# Minibinder variants against a DUF2188 domain-containing protein

The target is a DUF2188 domain-containing protein from Burkholderiales.

Target sequence: MTVRYSFATRRGTFHIIPTRDGRWHAVFNDQSLGSYHTPAQAADDLAMGTTFSPGFDTSVLGISDDIGDWDRHPIAL

Starting binder: SNRRFVVRYEDRPGNKFLSVRAVDEDISILILADGTAIFWRNGEFFVFEDLEAVARERAPESEAIADLIEEARKYVALVQ

Predicted structure:
């Protein structure tokens, strides 16, 4: 079962999405914020504000650095 | 059609993507470097294998979505 993760904030919802090359993308709206080896690494960078920038500081939004706190959604690939 | 789109292309190390967003409807497509296509509609997020999978599943739903997909097709080679 392939899943994506989401985390809602006051600025909108962040997503962590698997790609067929075995990597994970942090995504906000219609923008990729970078590619990671694991979803936990993407969550860490979003929480710390060290992704490619969406135009604002993500470290102040209360994003959890624990991927287990994120909402999980099945993907039909 | 006179639909307007905002097209964004980014090609940086570790961050390559194409985004096409309709100005007047809440629909967009994000295409990642491996071809993965993400269709966004009215706050809902749908992941597809590639742009042509979006076309098969979603283009029949409306002319706006079909037009969005045709616009994305113009640029998709940039991310491949």
């Amino acid at each position: 079962m392939t899943v994506r993760y989401s985390f809602a904030t006051r600025r909108g919802t962040f997503h962590i999405i698997p790609t067929r090359d075995g990597r994970w993308h942090a995504v906000f709206n219609d923008q990729s914020l970078g590619s990671y080896h694991t979803p936990a690494q993407a969550a860490d960078d979003l929480a710390m504000g060290t992704t490619f920038s969406p135009g604002f500081d993500t470290s102040v939004l209360g994003i959890s650095d624990d991927i287990g706190d994120w909402d999980r959604h099945p993907i039909a690939l | 059609s006179n639909r307007r789109f905002v097209v964004r292309y980014e090609d940086r190390p570790g961050n390559k993507f194409l985004s096409v967003r309709a100005v007047d409807e809440d629909i967009s497509i994000l295409i990642l470097a491996d071809g993965t296509a993400i269709f966004w509609r009215n706050g809902e997020f749908f992941v597809f294998e590639d742009l042509e999978a979006v076309a098969r599943e979603r283009a029949p739903e409306s002319e706006a979505i079909a037009d969005l997909i045709e616009e994305a097709r113009k640029y998709v080679a940039l991310v491949q």

All structures and changes in binding described here are predictions, not measurements.

## N to E at position 15

Does the binder's second strand welcome an acid? The mutant comes out behind in the prediction, so the starting design remains the parent, the best so far. N15 hydrogen-bonds to the side chain and backbone of target S32. Glutamate adds a bond to target H25 but loses the backbone bond, and its charge may suit this spot poorly.

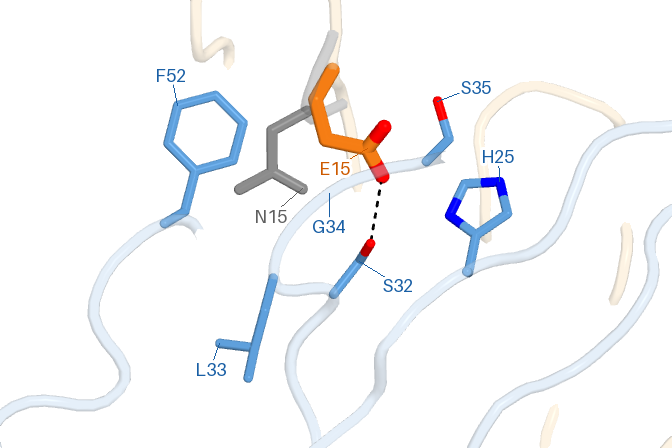
N to E at position 15, with the old side chain gray, the new one orange and target residues, including H25, S32 and F52, blue. In every panel, a dashed line is a polar contact in that particular model; the discussion ignores those that don't recur across predictions.

## N to A at position 15

What about alanine here? Predicted binding is essentially unchanged, and the parent stays. A15 gives up the hydrogen bonds but rests against target G34 and F52. Binder R12 gains bonds to target Q31 and the S32 backbone, which may compensate.

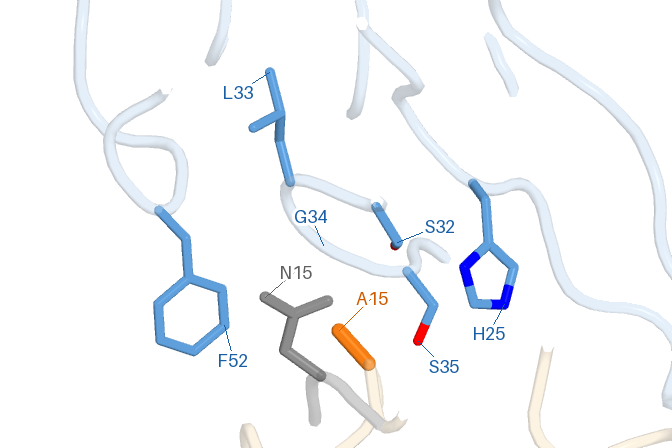
N to A at position 15, with target S32, G34 and F52.

## F to L at position 17 and L to F at position 30

Can neighboring strands swap side chains? This mutant badly underperforms in silico. In the parent, F17 lies against target Q31 and S32, and L30 against target V27, D30 and Q31. The mutant cannot be placed reliably on the target, so crowding by the ring at position 30 is only a guess.

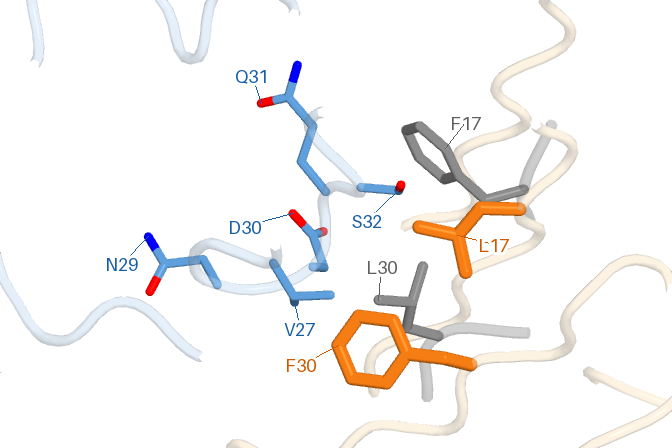
F to L at position 17 and L to F at position 30, with target V27, D30, Q31 and S32.

## I to V at position 38

Does one carbon on the fourth strand matter? Predicted affinity increases greatly, and this mutant becomes the parent. Isoleucine sits against target I17, which valine only grazes. Binder N15 gains a bond to the backbone of target G34, and binder S28 meets target D30, suggesting that the smaller residue lets the sheet settle better.

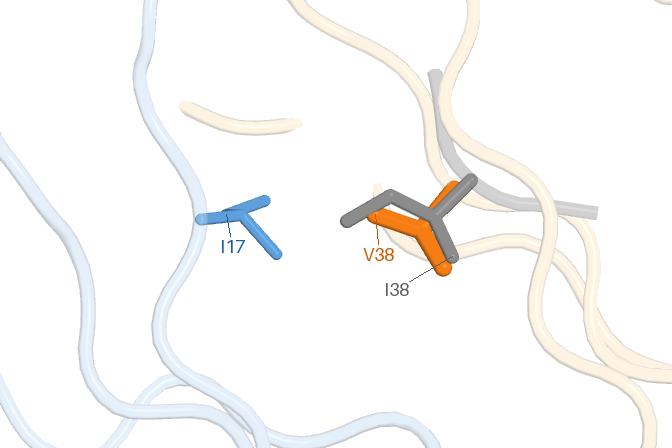
I to V at position 38, beside target I17.

## N to R at position 15

How does a long, positive side chain fare on the second strand? It is predicted to diminish binding sharply. Arginine bonds to target Q31 and the backbone of S32 and S53, but loses asparagine's hold on target G34. Binder S28 and V47 also part from target D30 and I17, respectively, so its bulk may displace the sheet.

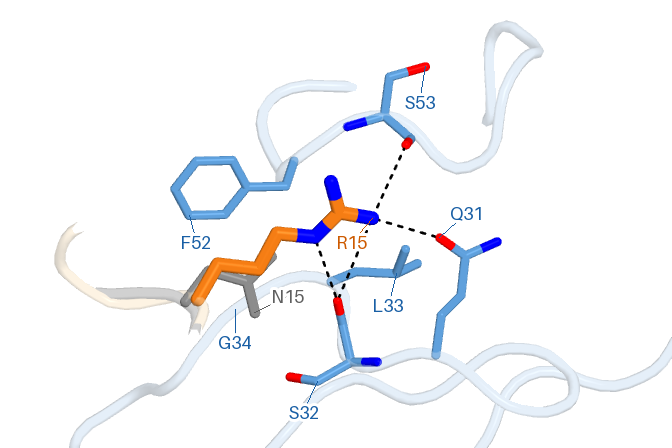
N to R at position 15, with target Q31, S32, G34 and S53.

## W to F at position 40 and F to P at position 45

What if two aromatics on the fourth and fifth strands shrink? The mutant outperforms the parent in silico, and both mutations carry forward. F40 keeps tryptophan's contact with target N29 and adds D30. P45 still touches target R4 and H15, but gives up I17, V27 and a backbone bond to R4. New bonds from binder S28 to target D30 and binder T36 to target R20 suggest a closer fit, though neither mutation can be credited alone.

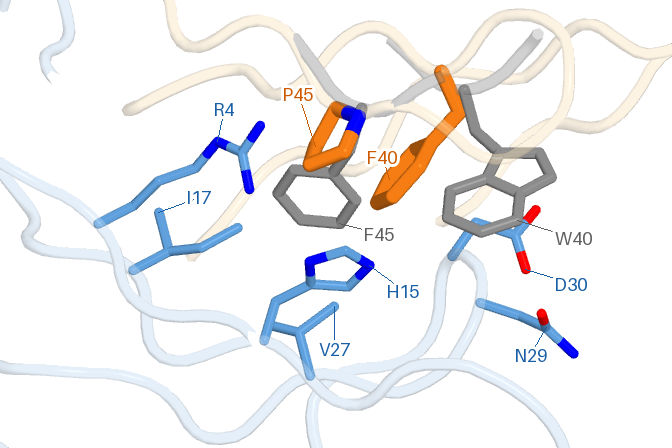
W to F at position 40 and F to P at position 45, with target R4, H15, N29 and D30.

## E to A at position 49

Does this loop need its acid? Predicted affinity holds steady, and the parent is kept. Alanine loses glutamate's packing against target R20, but the hydrogen bond to that residue survives because it comes from the binder's backbone.

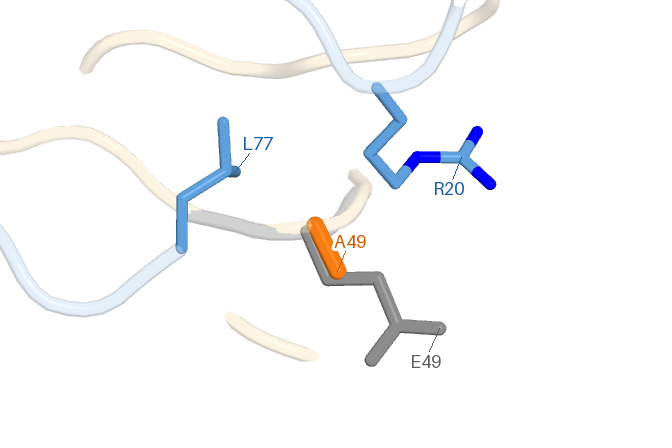
E to A at position 49, with target R20 and L77.

## R to Y at position 21 and P to M at position 45

What do tyrosine on the second strand and methionine on the fifth bring? Predicted affinity decreases. M45 reaches target I17 and V27, beyond proline's contacts, but Y21 loses arginine's salt bridge to target D30, and binder S28 loses its bond there too. The two mutations' effects cannot be separated here.

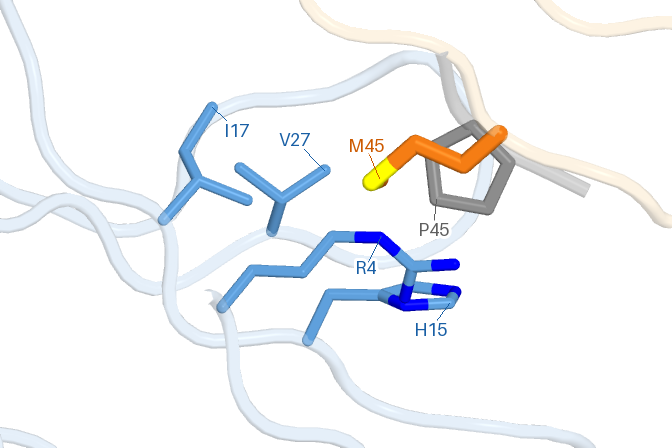
P to M at position 45, with target R4, H15, I17 and V27.

## L to S at position 32 and V to D at position 47

Can two greasy strand positions turn polar? The mutant comes out far behind in the prediction. Serine only brushes target T19 and H25, where leucine rested. Aspartate abandons valine's contacts with target I17, I75 and L77, a hydrophobic patch that probably makes a poor home for charge.

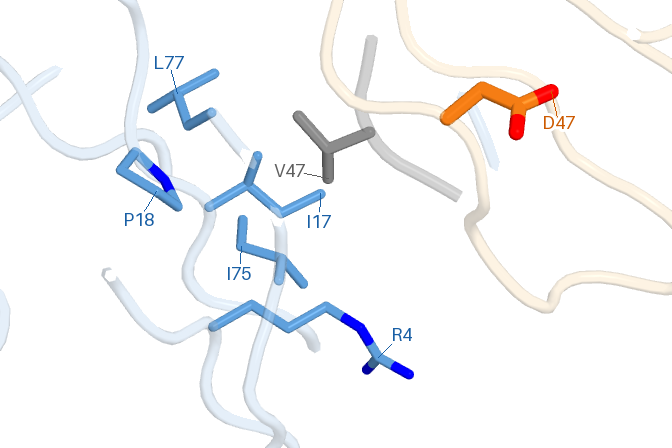
V to D at position 47, with target I17, I75 and L77.

## F to Y at position 17 and S to Q at position 19

Is there room for larger polar groups on the second strand? The mutant ties in silico, and the parent stays. Q19 reproduces serine's hydrogen bonds to target D30, while Y17 keeps target S32 and lets go of Q31.

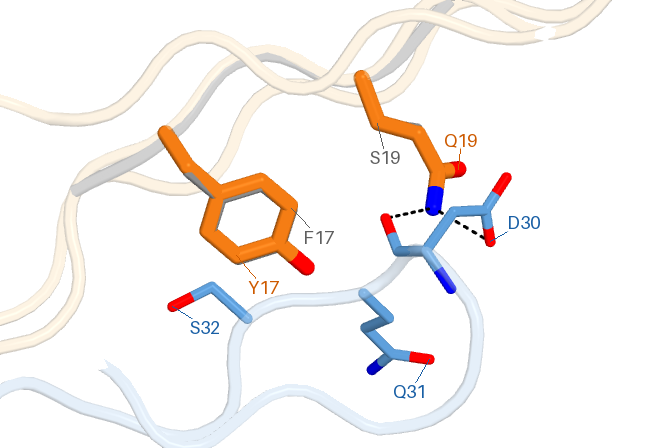
F to Y at position 17 and S to Q at position 19, with target D30, Q31 and S32.

## R to K at position 8 and V to E at position 38

How do lysine on the first strand and glutamate on the fourth combine? Predicted affinity decreases steeply. K8 keeps arginine's hydrogen bond to target Q31 but not its packing. E38, like valine, meets target I17, and burying a charge there is the likelier cost, although it is not tested alone.

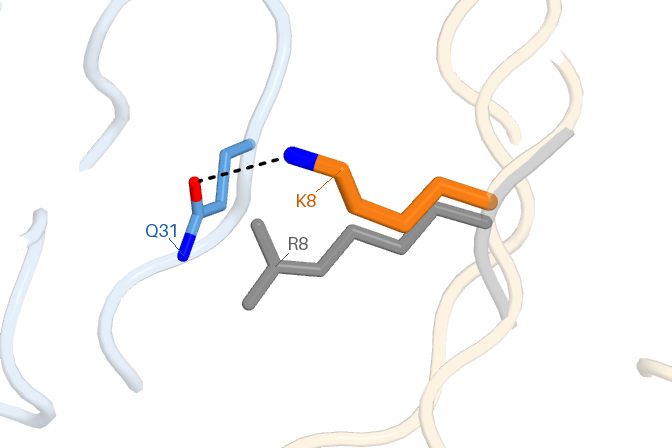
R to K at position 8, beside target Q31.

## F to V at position 17 and L to S at position 32

What follows from trimming the second and third strands? Predicted binding hardly moves, and neither mutation is kept. V17 retains target S32 but loses Q31, and serine again only skims target T19 and H25. This tolerance points to aspartate at position 47 as the main problem in the earlier pairing.

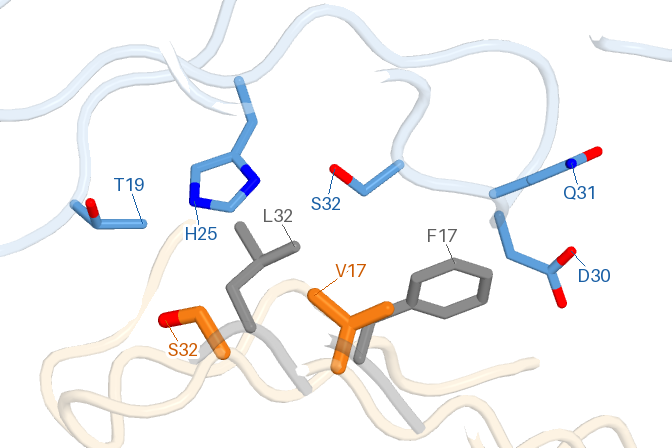
F to V at position 17 and L to S at position 32, with target T19, H25, Q31 and S32.

## R to M at position 12 and D to T at position 34

Does removing two charges make a difference? The mutant draws level in the prediction and is set aside. M12, on the first strand, leans on target F52 as arginine did. In the loop, T34 removes a like-charge pairing with target D21 but loses aspartate's bonds to the target backbone, effects that may cancel.

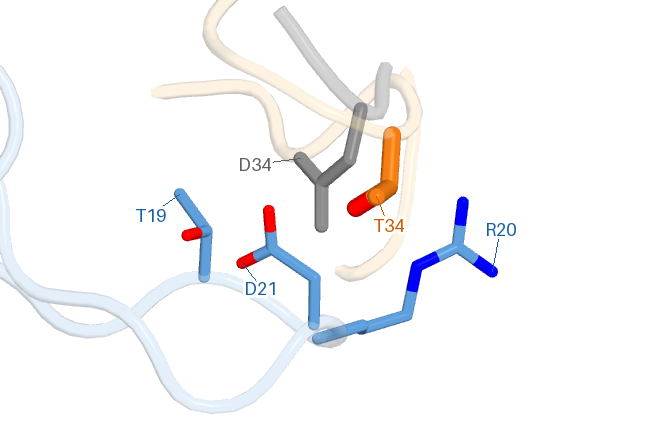
D to T at position 34, with target T19, R20 and D21.

## V to Y at position 76

Can a ring on the second helix contribute? Predicted affinity is about the same, so valine stays. Neither residue makes lasting contact with the target.

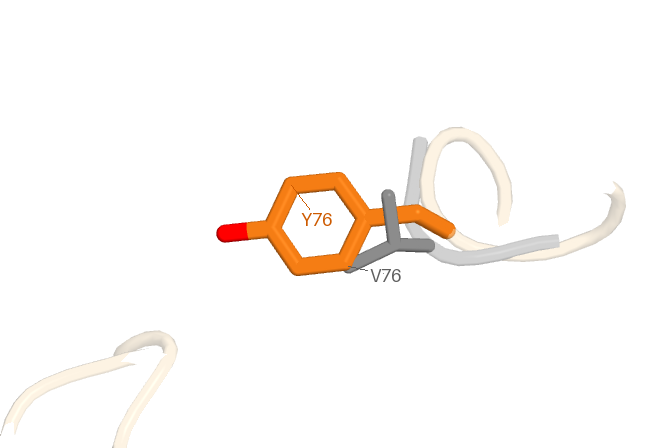
V to Y at position 76, with no target residue near enough to draw.

## E to K at position 49

What if this loop's charge is reversed? The mutation is predicted to diminish binding severely, and no dependable bound structure emerges. Glutamate lies against target R20. Since alanine is tolerated, repulsion between lysine and that arginine is a likelier cause than loss of the acid.

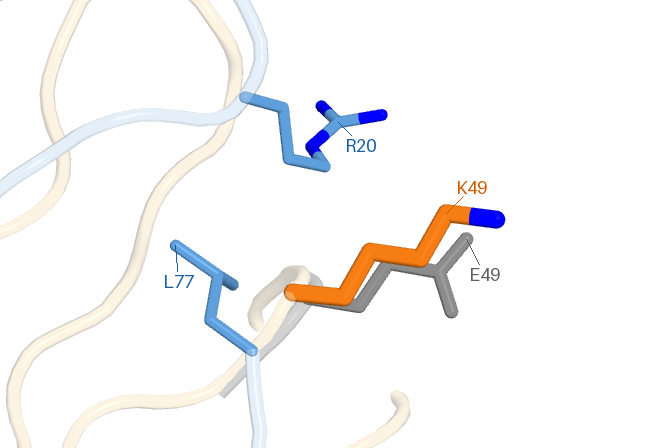
E to K at position 49, laid onto the parent's pose, with target R20 and L77.

## R to H at position 21

Can histidine stand in on the second strand? The mutant matches the parent in silico without replacing it. H21 hardly reaches target D30, so arginine's salt bridge appears dispensable. The earlier setback may therefore owe more to Y21 itself or to M45.

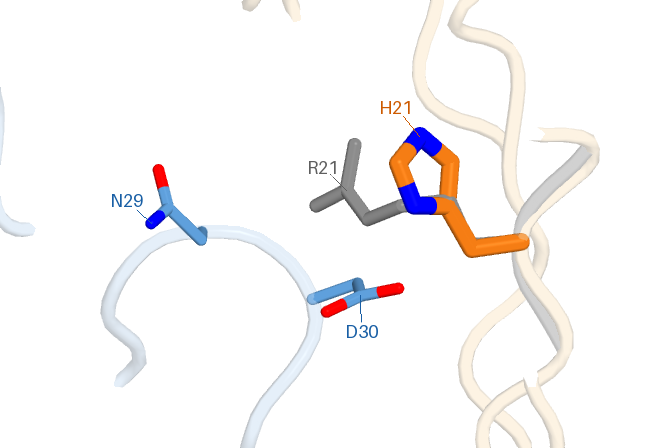
R to H at position 21, with target N29 and D30.

## F to Q at position 17 and D to Y at position 34

What if the strand loses a ring and the loop gains one? Predicted binding is little altered, and the parent stands. Q17 trades contact with target Q31 for a bond to the backbone of target S32. Y34 loses aspartate's side-chain bonds, but its backbone still holds target R20.

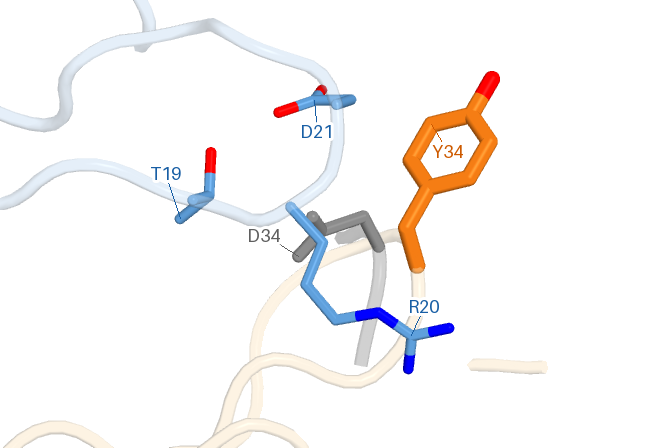
D to Y at position 34, with target T19, R20 and D21.

## V to R at position 38

Will the fourth strand accept arginine? The mutant falls far behind in the prediction, with no trustworthy placement on the target. Valine faces hydrophobic target I17, and the isoleucine, glutamate and arginine results together suggest that this site disfavors both bulk and charge.

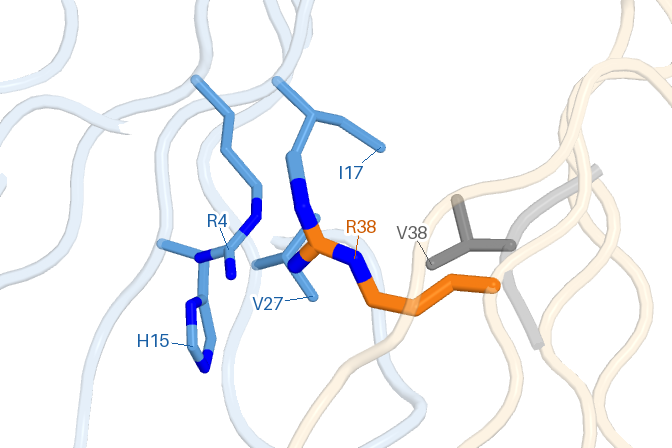
V to R at position 38, with target R4, H15, I17 and V27.

## F to Y at position 17

What does an added hydroxyl do alone? Predicted affinity stays level, and the parent is retained. Tyrosine covers target Q31 and S32 as phenylalanine does, with no new hydrogen bond to the target.

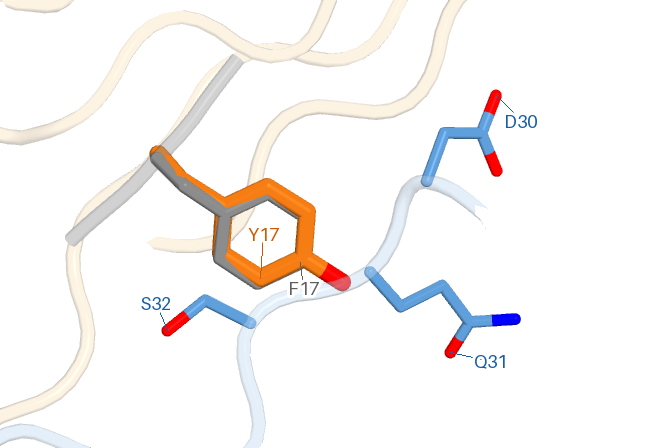
F to Y at position 17, with target D30, Q31 and S32.

## What this target wants from a binder

The best design combines I to V at position 38, W to F at position 40 and F to P at position 45. It comes out far ahead of the start in the prediction, with a confidently modelled interface.

Final binder: SNRRFVVRYEDRPGNKFLSVRAVDEDISILILADGTAVFFRNGEPFVFEDLEAVARERAPESEAIADLIEEARKYVALVQ

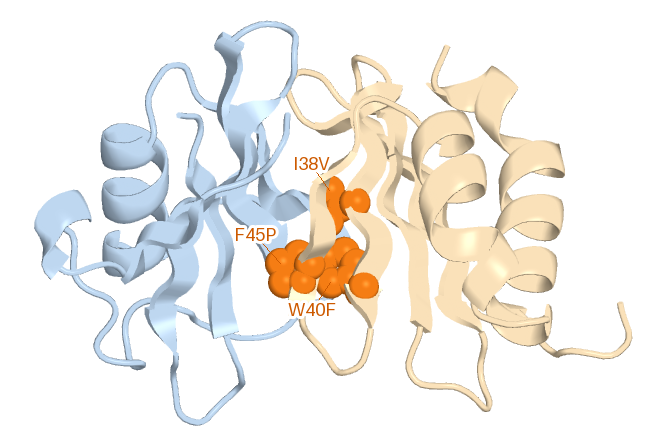
The final complex, with the target pale blue, the binder pale orange and side chains changed from the start as orange spheres.

The predictions favor compact, nonpolar residues facing target I17: valine at binder position 38 and probably at 47, which also meets target I75 and L77. They favor F40 and P45 as a pair, and support keeping L30 against target V27.

Along the target stretch from D30 to G34, binder R8, N15, S19 and S28 supply hydrogen bonds. Position 15 does best with a small, neutral residue such as asparagine or alanine. Binder positions 12, 17, 19, 21, 32 and 34 each accept some substitutions with little predicted effect.

The predictions argue against long, charged residues at positions 15 and 38, an acid at 47, lysine at 49 beside target R20, and swapping the side chains at 17 and 30.